Side-chain swaps in a minibinder against Ribonuclease 3

The target is the RNase III domain of Ribonuclease 3 from Legionella pneumophila.

Target sequence: LERLCRRLNYHFNNIAYLKQALTHCSAGSDNYERFEFLGDSILSFVIANELFNRFPLHSEGQLSRLRSFLVKGEMLAEIAREIGLGDYLFLGQGELRSGGFRRTSILADALEAILAAIYLDGG

Starting binder: MSESVRELREFLRENPELAKELERYVERQAKKFAESHSSDDYDEYLFFLALAKAFELVAELEREERAQQ

Predicted structure:
């Protein structure tokens, strides 16, 4: 997990948050689903806040369209693939056999859950 | 994914001033994070990763289209 933390450019105070964010529901009850719920809102806020503060001379419509591209599950999965996230997921045996570590929805959800884990850890 | 990247490319072409600002921002941030020993602002880092990936995907699409000519 230390390698993943370096790829995330974040070091956890409580690694249990990261472990939960990496756990698919097929692998346990302490899984990423509640973290993903929180992370969806955090992601939307973070991207909107950065756009608002850094590009103040552009319209809400322009920024809103750009935000929608950046927070799409497909984009999140690409970021997750870039950092090699699939190698660190905890998946149940059936989900692992079906290639869950490559699945766009799982990668995207886990990345959102990690964002929530970072928030809870540094909070 | 290819369709989303095409939509992003169209958006950037329709908004050339914003596209230039975004590209300059990504270039500055790439240098900053290559030189930085600290990443305490994870929000800034995440935003950079998303934008950098977006530009990379558009560039890949454009290279693929030129190679087919």
């Amino acid at each position: 997990l230390e390698r993943l933390c370096r790829r995330l450019n974040y070091h956890f105070n409580n690694i249990a948050y990261l472990k939960q964010a990496l756990t698919h529901c097929s692998a346990g009850s302490d899984n990423y689903e509640r973290f993903e719920f929180l992370g969806d809102s955090i992601l939307s806020f973070v991207i909107a806040n950065e756009l608002f503060n850094r590009f103040p001379l552009h319209s809400e419509g322009q920024l809103s369209r750009l935000r929608s591209f950046l927070v799409k599950g497909e984009m999140l999965a690409e970021i997750a693939r870039e950092i090699g996230l699939g190698d660190y997921l905890f998946l149940g045996q059936g989900e692992l056999r079906s290639g869950g570590f490559r699945r766009t929805s799982i990668l995207a959800d886990a990345l959102e859950a990690i964002l929530a884990a970072i928030y809870l850890d540094g909070g | 994914m290819s369709e989303s990247v095409r939509e992003l490319r169209e958006f950037l072409r329709e908004n050339p001033e914003l596209a230039k600002e975004l590209e300059r921002y990504v270039e500055r941030q790439a240098k900053k994070f290559a030189e930085s020993h600290s990443s305490d602002d994870y929000d800034e880092y995440l935003f950079f990763l998303a934008l950098a990936k977006a530009f990379e995907l558009v560039a890949e699409l454009e290279r693929e289209e030129r190679a087919q000519q």

Every structure and every effect on binding described here comes from computation, not from experiment.

1. Computed for L18S, E21H and E44F: far weaker binding than the starting design, which remains the incumbent. In the binder's second helix, L18 and E21 lie against target F55 and H58, with E21 hydrogen-bonding to the histidine. In its third helix, E44 forms a salt bridge with target R54. The variant cannot be placed reliably. Losing a hydrophobic contact and a charge pair could explain this, but no single swap can be blamed.

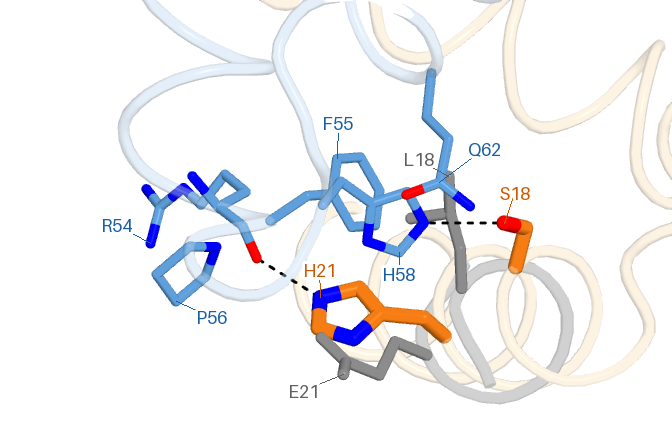
L18S and E21H near target R54, F55, H58 and Q62, with old side chains gray, new ones orange and target residues blue. Here and below, any dashes link polar atoms that lie close in one sampled model; the description keeps to bonds found in a majority of the models.

2. L18T with Y45D is predicted to render the binder far less potent at binding than the incumbent. Threonine offers less hydrophobic surface than leucine to target F55 and H58, while aspartate replaces a third-helix ring that rests on target N9. No dependable complex emerges, so lost packing is only an inference.

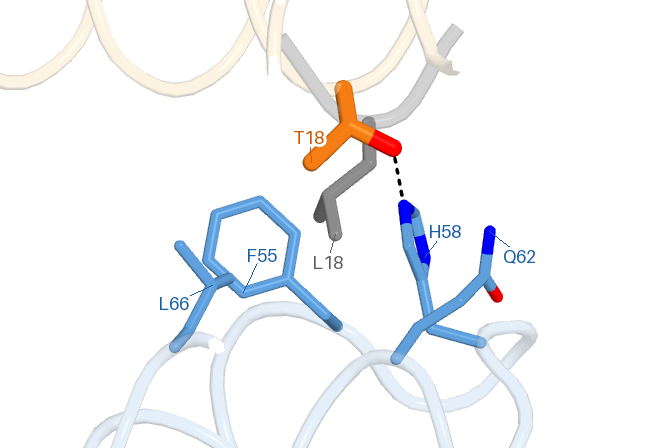
L18T beside target F55, H58, Q62 and L66.

3. The modelled interaction of the L22S, H37E and S38Y variant gains strength over the incumbent. In the binder loop before the third helix, S38 had no steady contact, whereas Y38 spreads across target R6, N9, Y10 and H11 and makes a backbone hydrogen bond to N9. Binder Y42 also gains a hydrogen bond to the backbone of target L8. The new E37 only grazes target N9, and S22 gives up most of leucine's contact with target F55 and L66. The broad tyrosine ring is the likeliest contributor, though it is not tested alone. All three swaps carry forward.

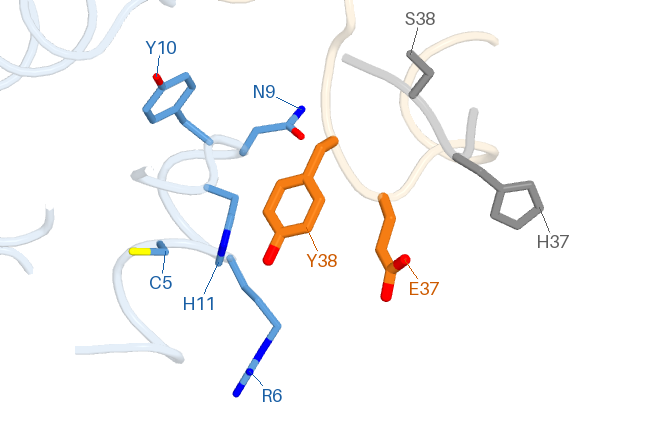
S38Y and H37E near target R6, N9, Y10 and H11, with the old binder laid onto the new pose.

4. Computed for Y25L, K53E and E56I: weaker binding, so the incumbent stays. Third-helix K53 forms a salt bridge with target E82. Glutamate keeps much of the packing but puts a negative charge beside target E78 and E82, a plausible source of repulsion. Binder L25 still touches target R54, and I56 removes a different like-charge pairing with target E82, apparently without compensating.

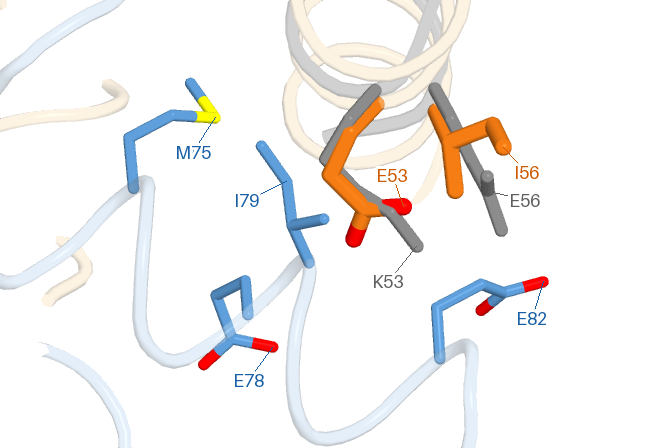
K53E and E56I beside target M75, E78, I79 and E82.

5. E7R, E37D and L57G are expected to leave the binder far less potent at binding. The model finds no trustworthy pose, so only the old contacts offer clues. First-helix E7 pairs with target K72, which arginine could repel. Glycine at binder position 57 removes the side chain that meets target M75 and E78, and may also loosen the third helix.

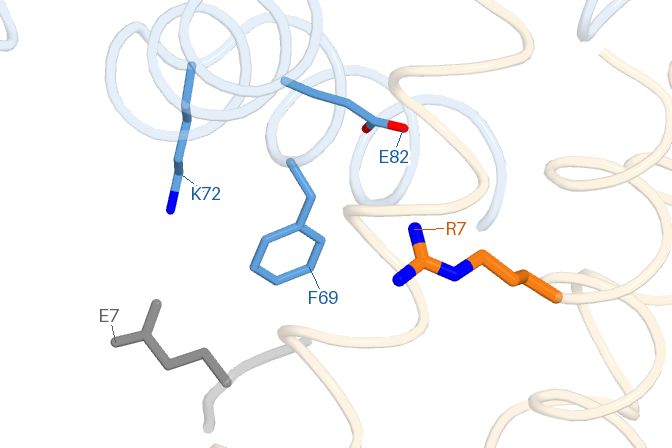
E7R laid onto the earlier pose, with target F69, K72 and E82.

6. The predicted interaction of the S4H, E7Y and L49W variant loses much of its strength against the incumbent. The first-helix swaps replace the partners of target E74 and K72, while tryptophan adds bulk where third-helix L49 meets target I79. Lost polar bonds or crowding could be responsible, but the complex is too uncertain to tell.

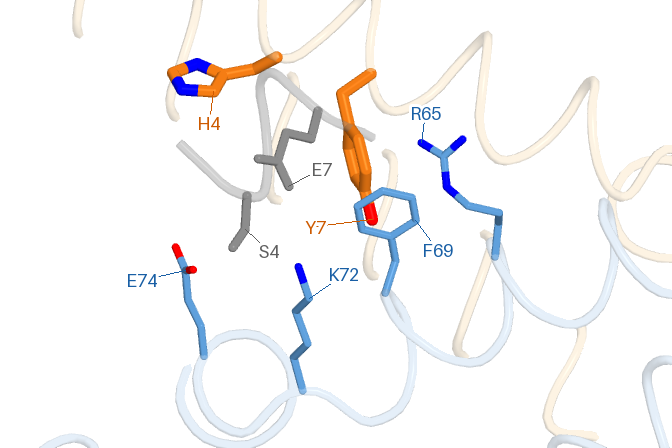
E7Y and S4H laid onto the earlier pose, near target R65, F69, K72 and E74.

7. Computed for F11A, E17G and D43I: far weaker binding, with no reliable pose. First-helix F11 nestles among target Q62, R65, L66 and F69, a surface that alanine is too small to cover. Glycine may also destabilize the binder's second helix, and isoleucine changes the third-helix residue lying against target V46.

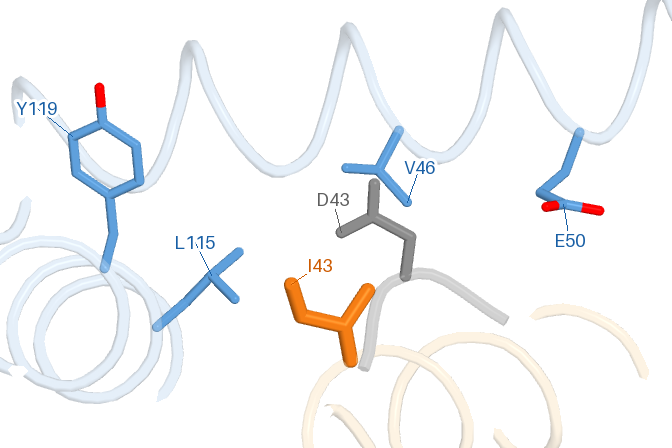
D43I near target V46, E50, L115 and Y119.

8. L8Y, F11Q and A50I may render the binder far less potent at binding, according to the model. Glutamine removes the aromatic ring at binder position 11. The other swaps enlarge side chains already touching the target, binder L8 at target F69 and binder A50 at target L70. Without a settled pose, lost packing cannot be separated from crowding.

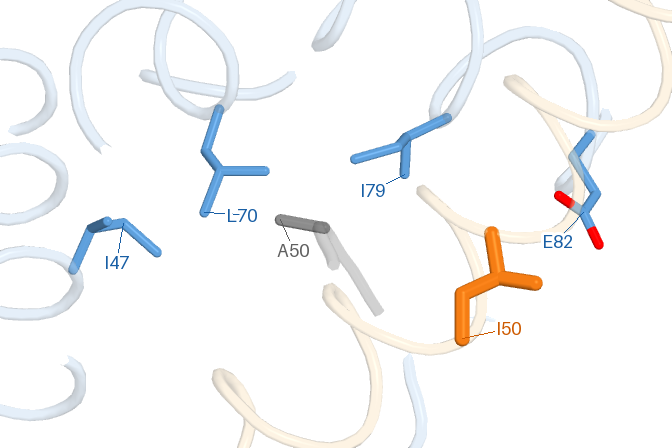
A50I laid onto the earlier pose, near target I47, L70, I79 and E82.

9. The computed interaction of the L18K, L49W and K53L variant falls far below the incumbent's, and its placement is uncertain. Lysine brings charge to the hydrophobic contact with target F55, while leucine at binder position 53 cannot pair with target E82. L49W appears in a second large loss, again alongside other plausible causes.

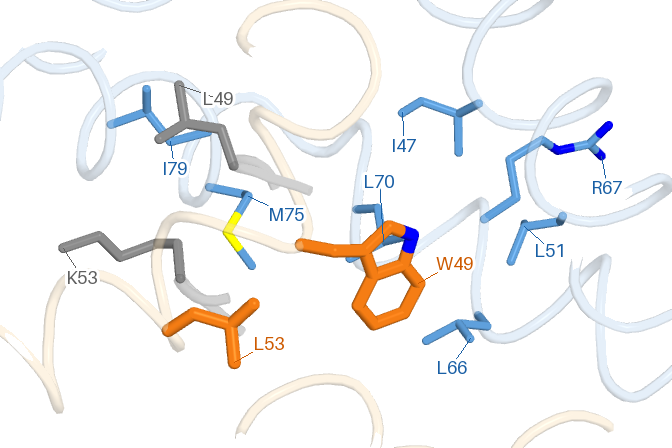
K53L and L49W laid onto the earlier pose, with target I47, L70, M75 and I79.

10. Computed for L8W with E21V: far weaker binding. Tryptophan may be too large for the spot where binder L8 meets target F69, as tyrosine may have been in round 8. Valine cannot make the side-chain hydrogen bond that links binder E21 to target H58. The model offers no firm complex to distinguish these explanations.

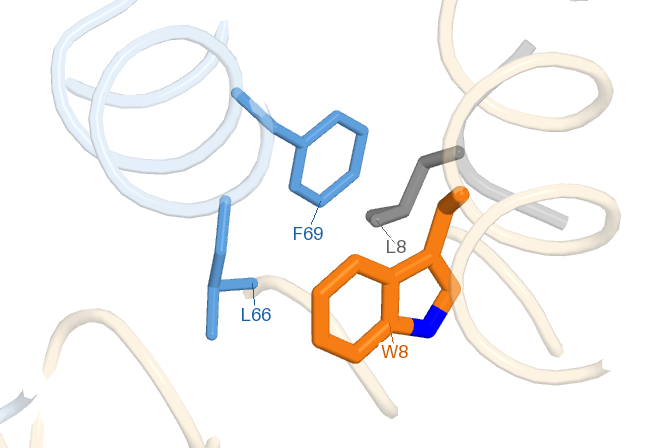
L8W beside target L66 and F69.

11. E21D, Y25R and E44R are predicted to make the binder far less potent at binding. Second-helix Y25 leans on target R54 and binder E44 pairs with its charge, so these swaps would flank one arginine with two more. The shorter aspartate may also fall short of target H58. Repulsion is a reasonable inference, though there is no credible pose to show it.

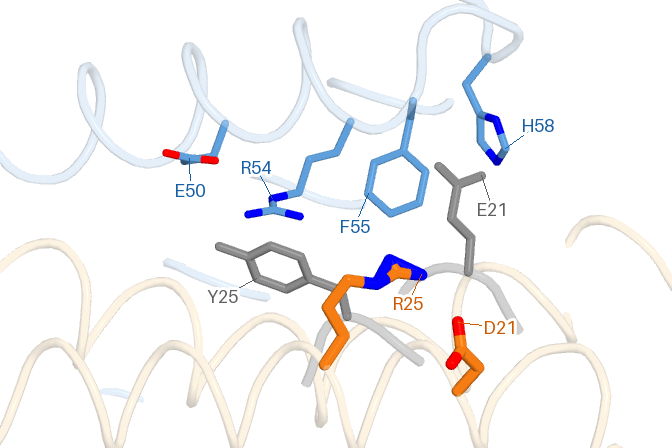
Y25R and E21D near target E50, R54, F55 and H58.

12. The modelled interaction of the Y42P and Y45F variant keeps about the strength of the incumbent, and the swaps are not adopted. At the start of the third helix, proline retains contact with target Y10 and I118 but loses target L115 and the hydrogen bond to the backbone of target L8. Proline is often tolerated in a helix's first turn. Binder F45 keeps target N9 and adds target L8, which may offset the losses.

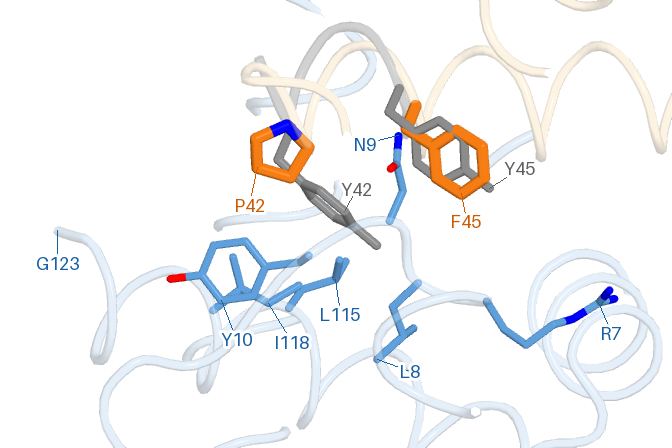
Y42P and Y45F near target L8, N9, Y10, L115 and I118.

13. Computed for F11Q, Y25Q and E37Q: far weaker binding, without a convincing complex. Binder E37 only brushes target N9, so suspicion falls mainly on the lost rings. Flexible, polar glutamine is probably a poor substitute for binder F11 against target L66 and F69, or for binder Y25 along target R54.

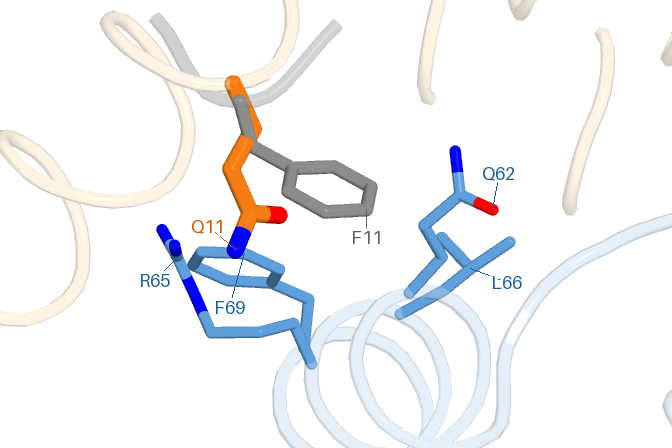
F11Q laid onto the earlier pose, near target Q62, R65, L66 and F69.

14. S4T with S36I is predicted to render the binder more potent at binding than the incumbent. In the first helix, threonine keeps serine's hydrogen bond to target E74 and, with an extra methyl group, also rests against target K72. In the loop, I36 barely reaches target N9, where serine had no steady contact. Binder E7 loses its salt bridge to target K72, and binder Y38 its backbone hydrogen bond to target N9. The added packing may help, but the contacts do not fully explain the gain. Both swaps carry forward.

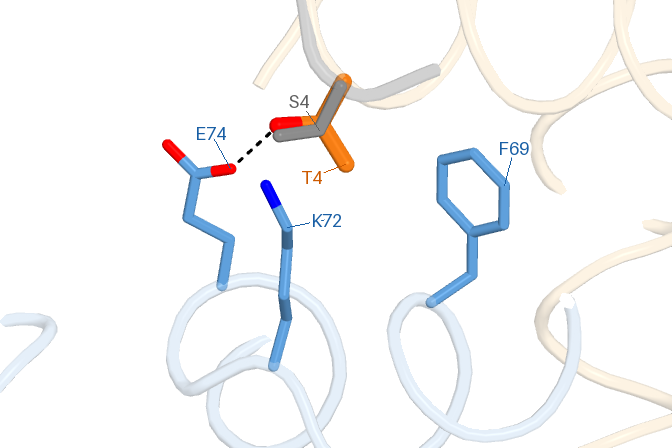
S4T beside target F69, K72 and E74.

15. The predicted interaction of the F11S and A54L variant loses a great deal of strength against the new incumbent. Serine removes the ring that covers target L66 and F69, while leucine enlarges a third-helix residue that only skims target L70 and M75. The pose is unresolved, but the result fits the earlier losses involving binder F11.

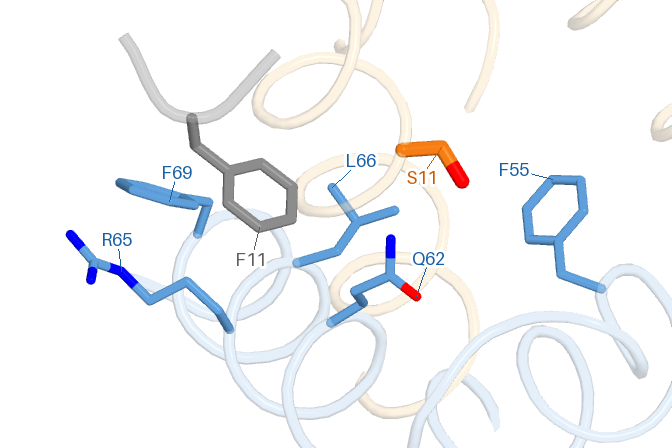
F11S laid onto the earlier pose, near target F55, Q62, R65, L66 and F69.

16. Computed for L12F, Y42P and A50L: essentially unaltered binding, so the incumbent stays. First-helix F12 reaches target L66, where leucine had no steady contact, and binder L50 touches target I47 as well as L70. Meanwhile P42 gives up most of tyrosine's contacts, and binder S39 loses its backbone-to-backbone hydrogen bond with target N9. Gains and losses may cancel.

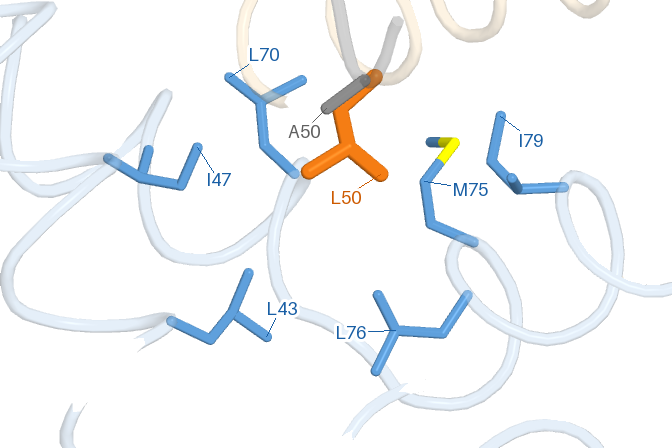
A50L among target L43, I47, L70, M75 and I79.

17. Y25T, S39T and L49M are expected to render the binder far less potent at binding. Binder T25 no longer holds target R54, loop residue T39 loses serine's backbone hydrogen bonds with target N9, and M49 only grazes target I79 and I83. Hydrogen bonds from binder E21 and Y42 disappear too, suggesting that the interface loosens in several places at once.

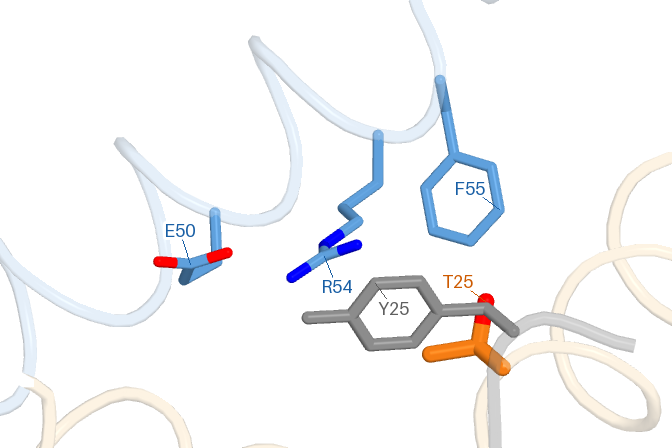
Y25T beside target E50, R54 and F55.

18. The computed interaction of the Y45F, L49M and A50L variant roughly matches the incumbent's, and the swaps are set aside. Binder F45 and M49 preserve contact with target N9 and I79, respectively. Binder L50 again reaches target I47, while binder L51 loses target F55. Methionine is tolerated here, which points toward Y25T or S39T in the previous round's loss.

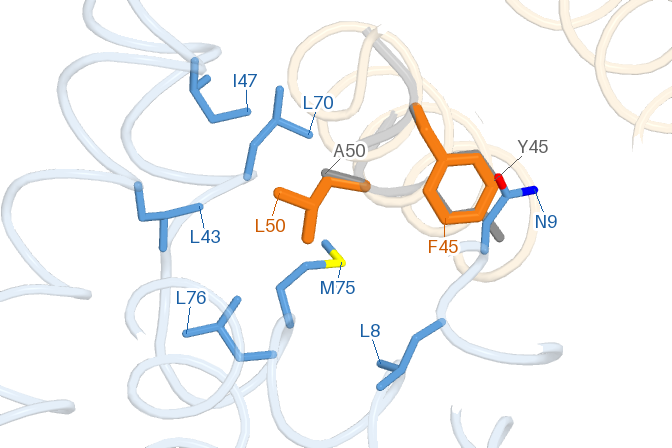
A50L and Y45F near target L8, N9, I47 and L70.

19. Computed for F11S, Y25Q and S39Q: far weaker binding, leaving the incumbent in place. The swaps remove the rings facing target F69 and R54 and alter the loop residue bonded to target N9. No reliable pose is found, and any of these changes could contribute.

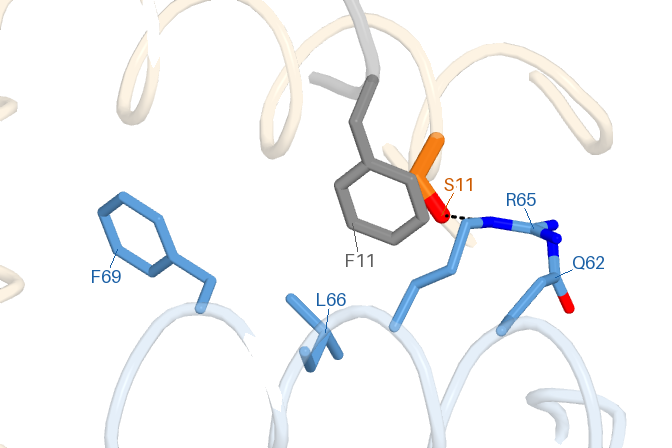
F11S beside target Q62, R65, L66 and F69.

The best design overall comes from round 14. It carries S4T, L22S, S36I, H37E and S38Y, has a confidently modelled interface, and is predicted to bind more tightly than the start.

Final binder: MSETVRELREFLRENPELAKESERYVERQAKKFAEIEYSDDYDEYLFFLALAKAFELVAELEREERAQQ

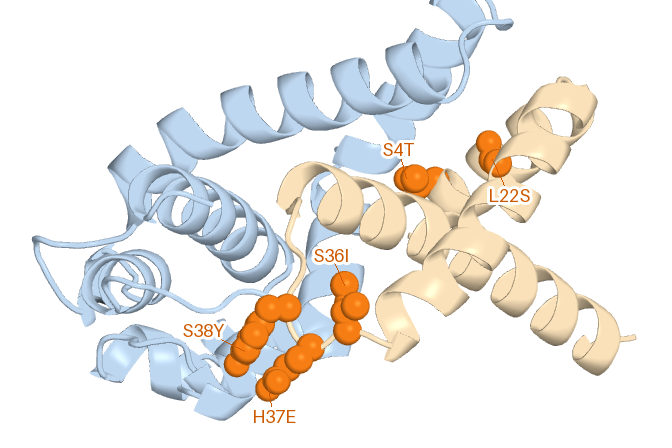
The final complex, with the target pale blue, the binder pale orange and the side chains that differ from the start as orange spheres.

The predictions favor a binder that covers the target's hydrophobic surface with well-fitted side chains: aromatic F11 against target L66 and F69, leucine at 8 against target F69, leucine at 18 against target F55, and aromatic Y25 along target R54. Every variant altering these positions fares worse, though always with other swaps present. Binder L46, F47 and L51 also cover hydrophobic target residues, but are untested.

Around this core, the predictions favor tyrosine at binder position 38 against target R6 and N9 to H11, serine at 39 for backbone bonding to target N9, and threonine at 4 beside target K72 and E74. They also favor polar partners that match: binder E21 with target H58, binder E44 with target R54, and binder K53 with target E82.

Binder positions 22, 42 and 45 tolerate some change, as do 49 and 50 with methionine and leucine, but extra contact alone does not ensure a predicted gain. The predictions argue against positive charge facing target R54, added negative charge beside target E78 and E82, small or polar residues at binder positions 11 and 18, and bulky aromatics at binder positions 8 and 49.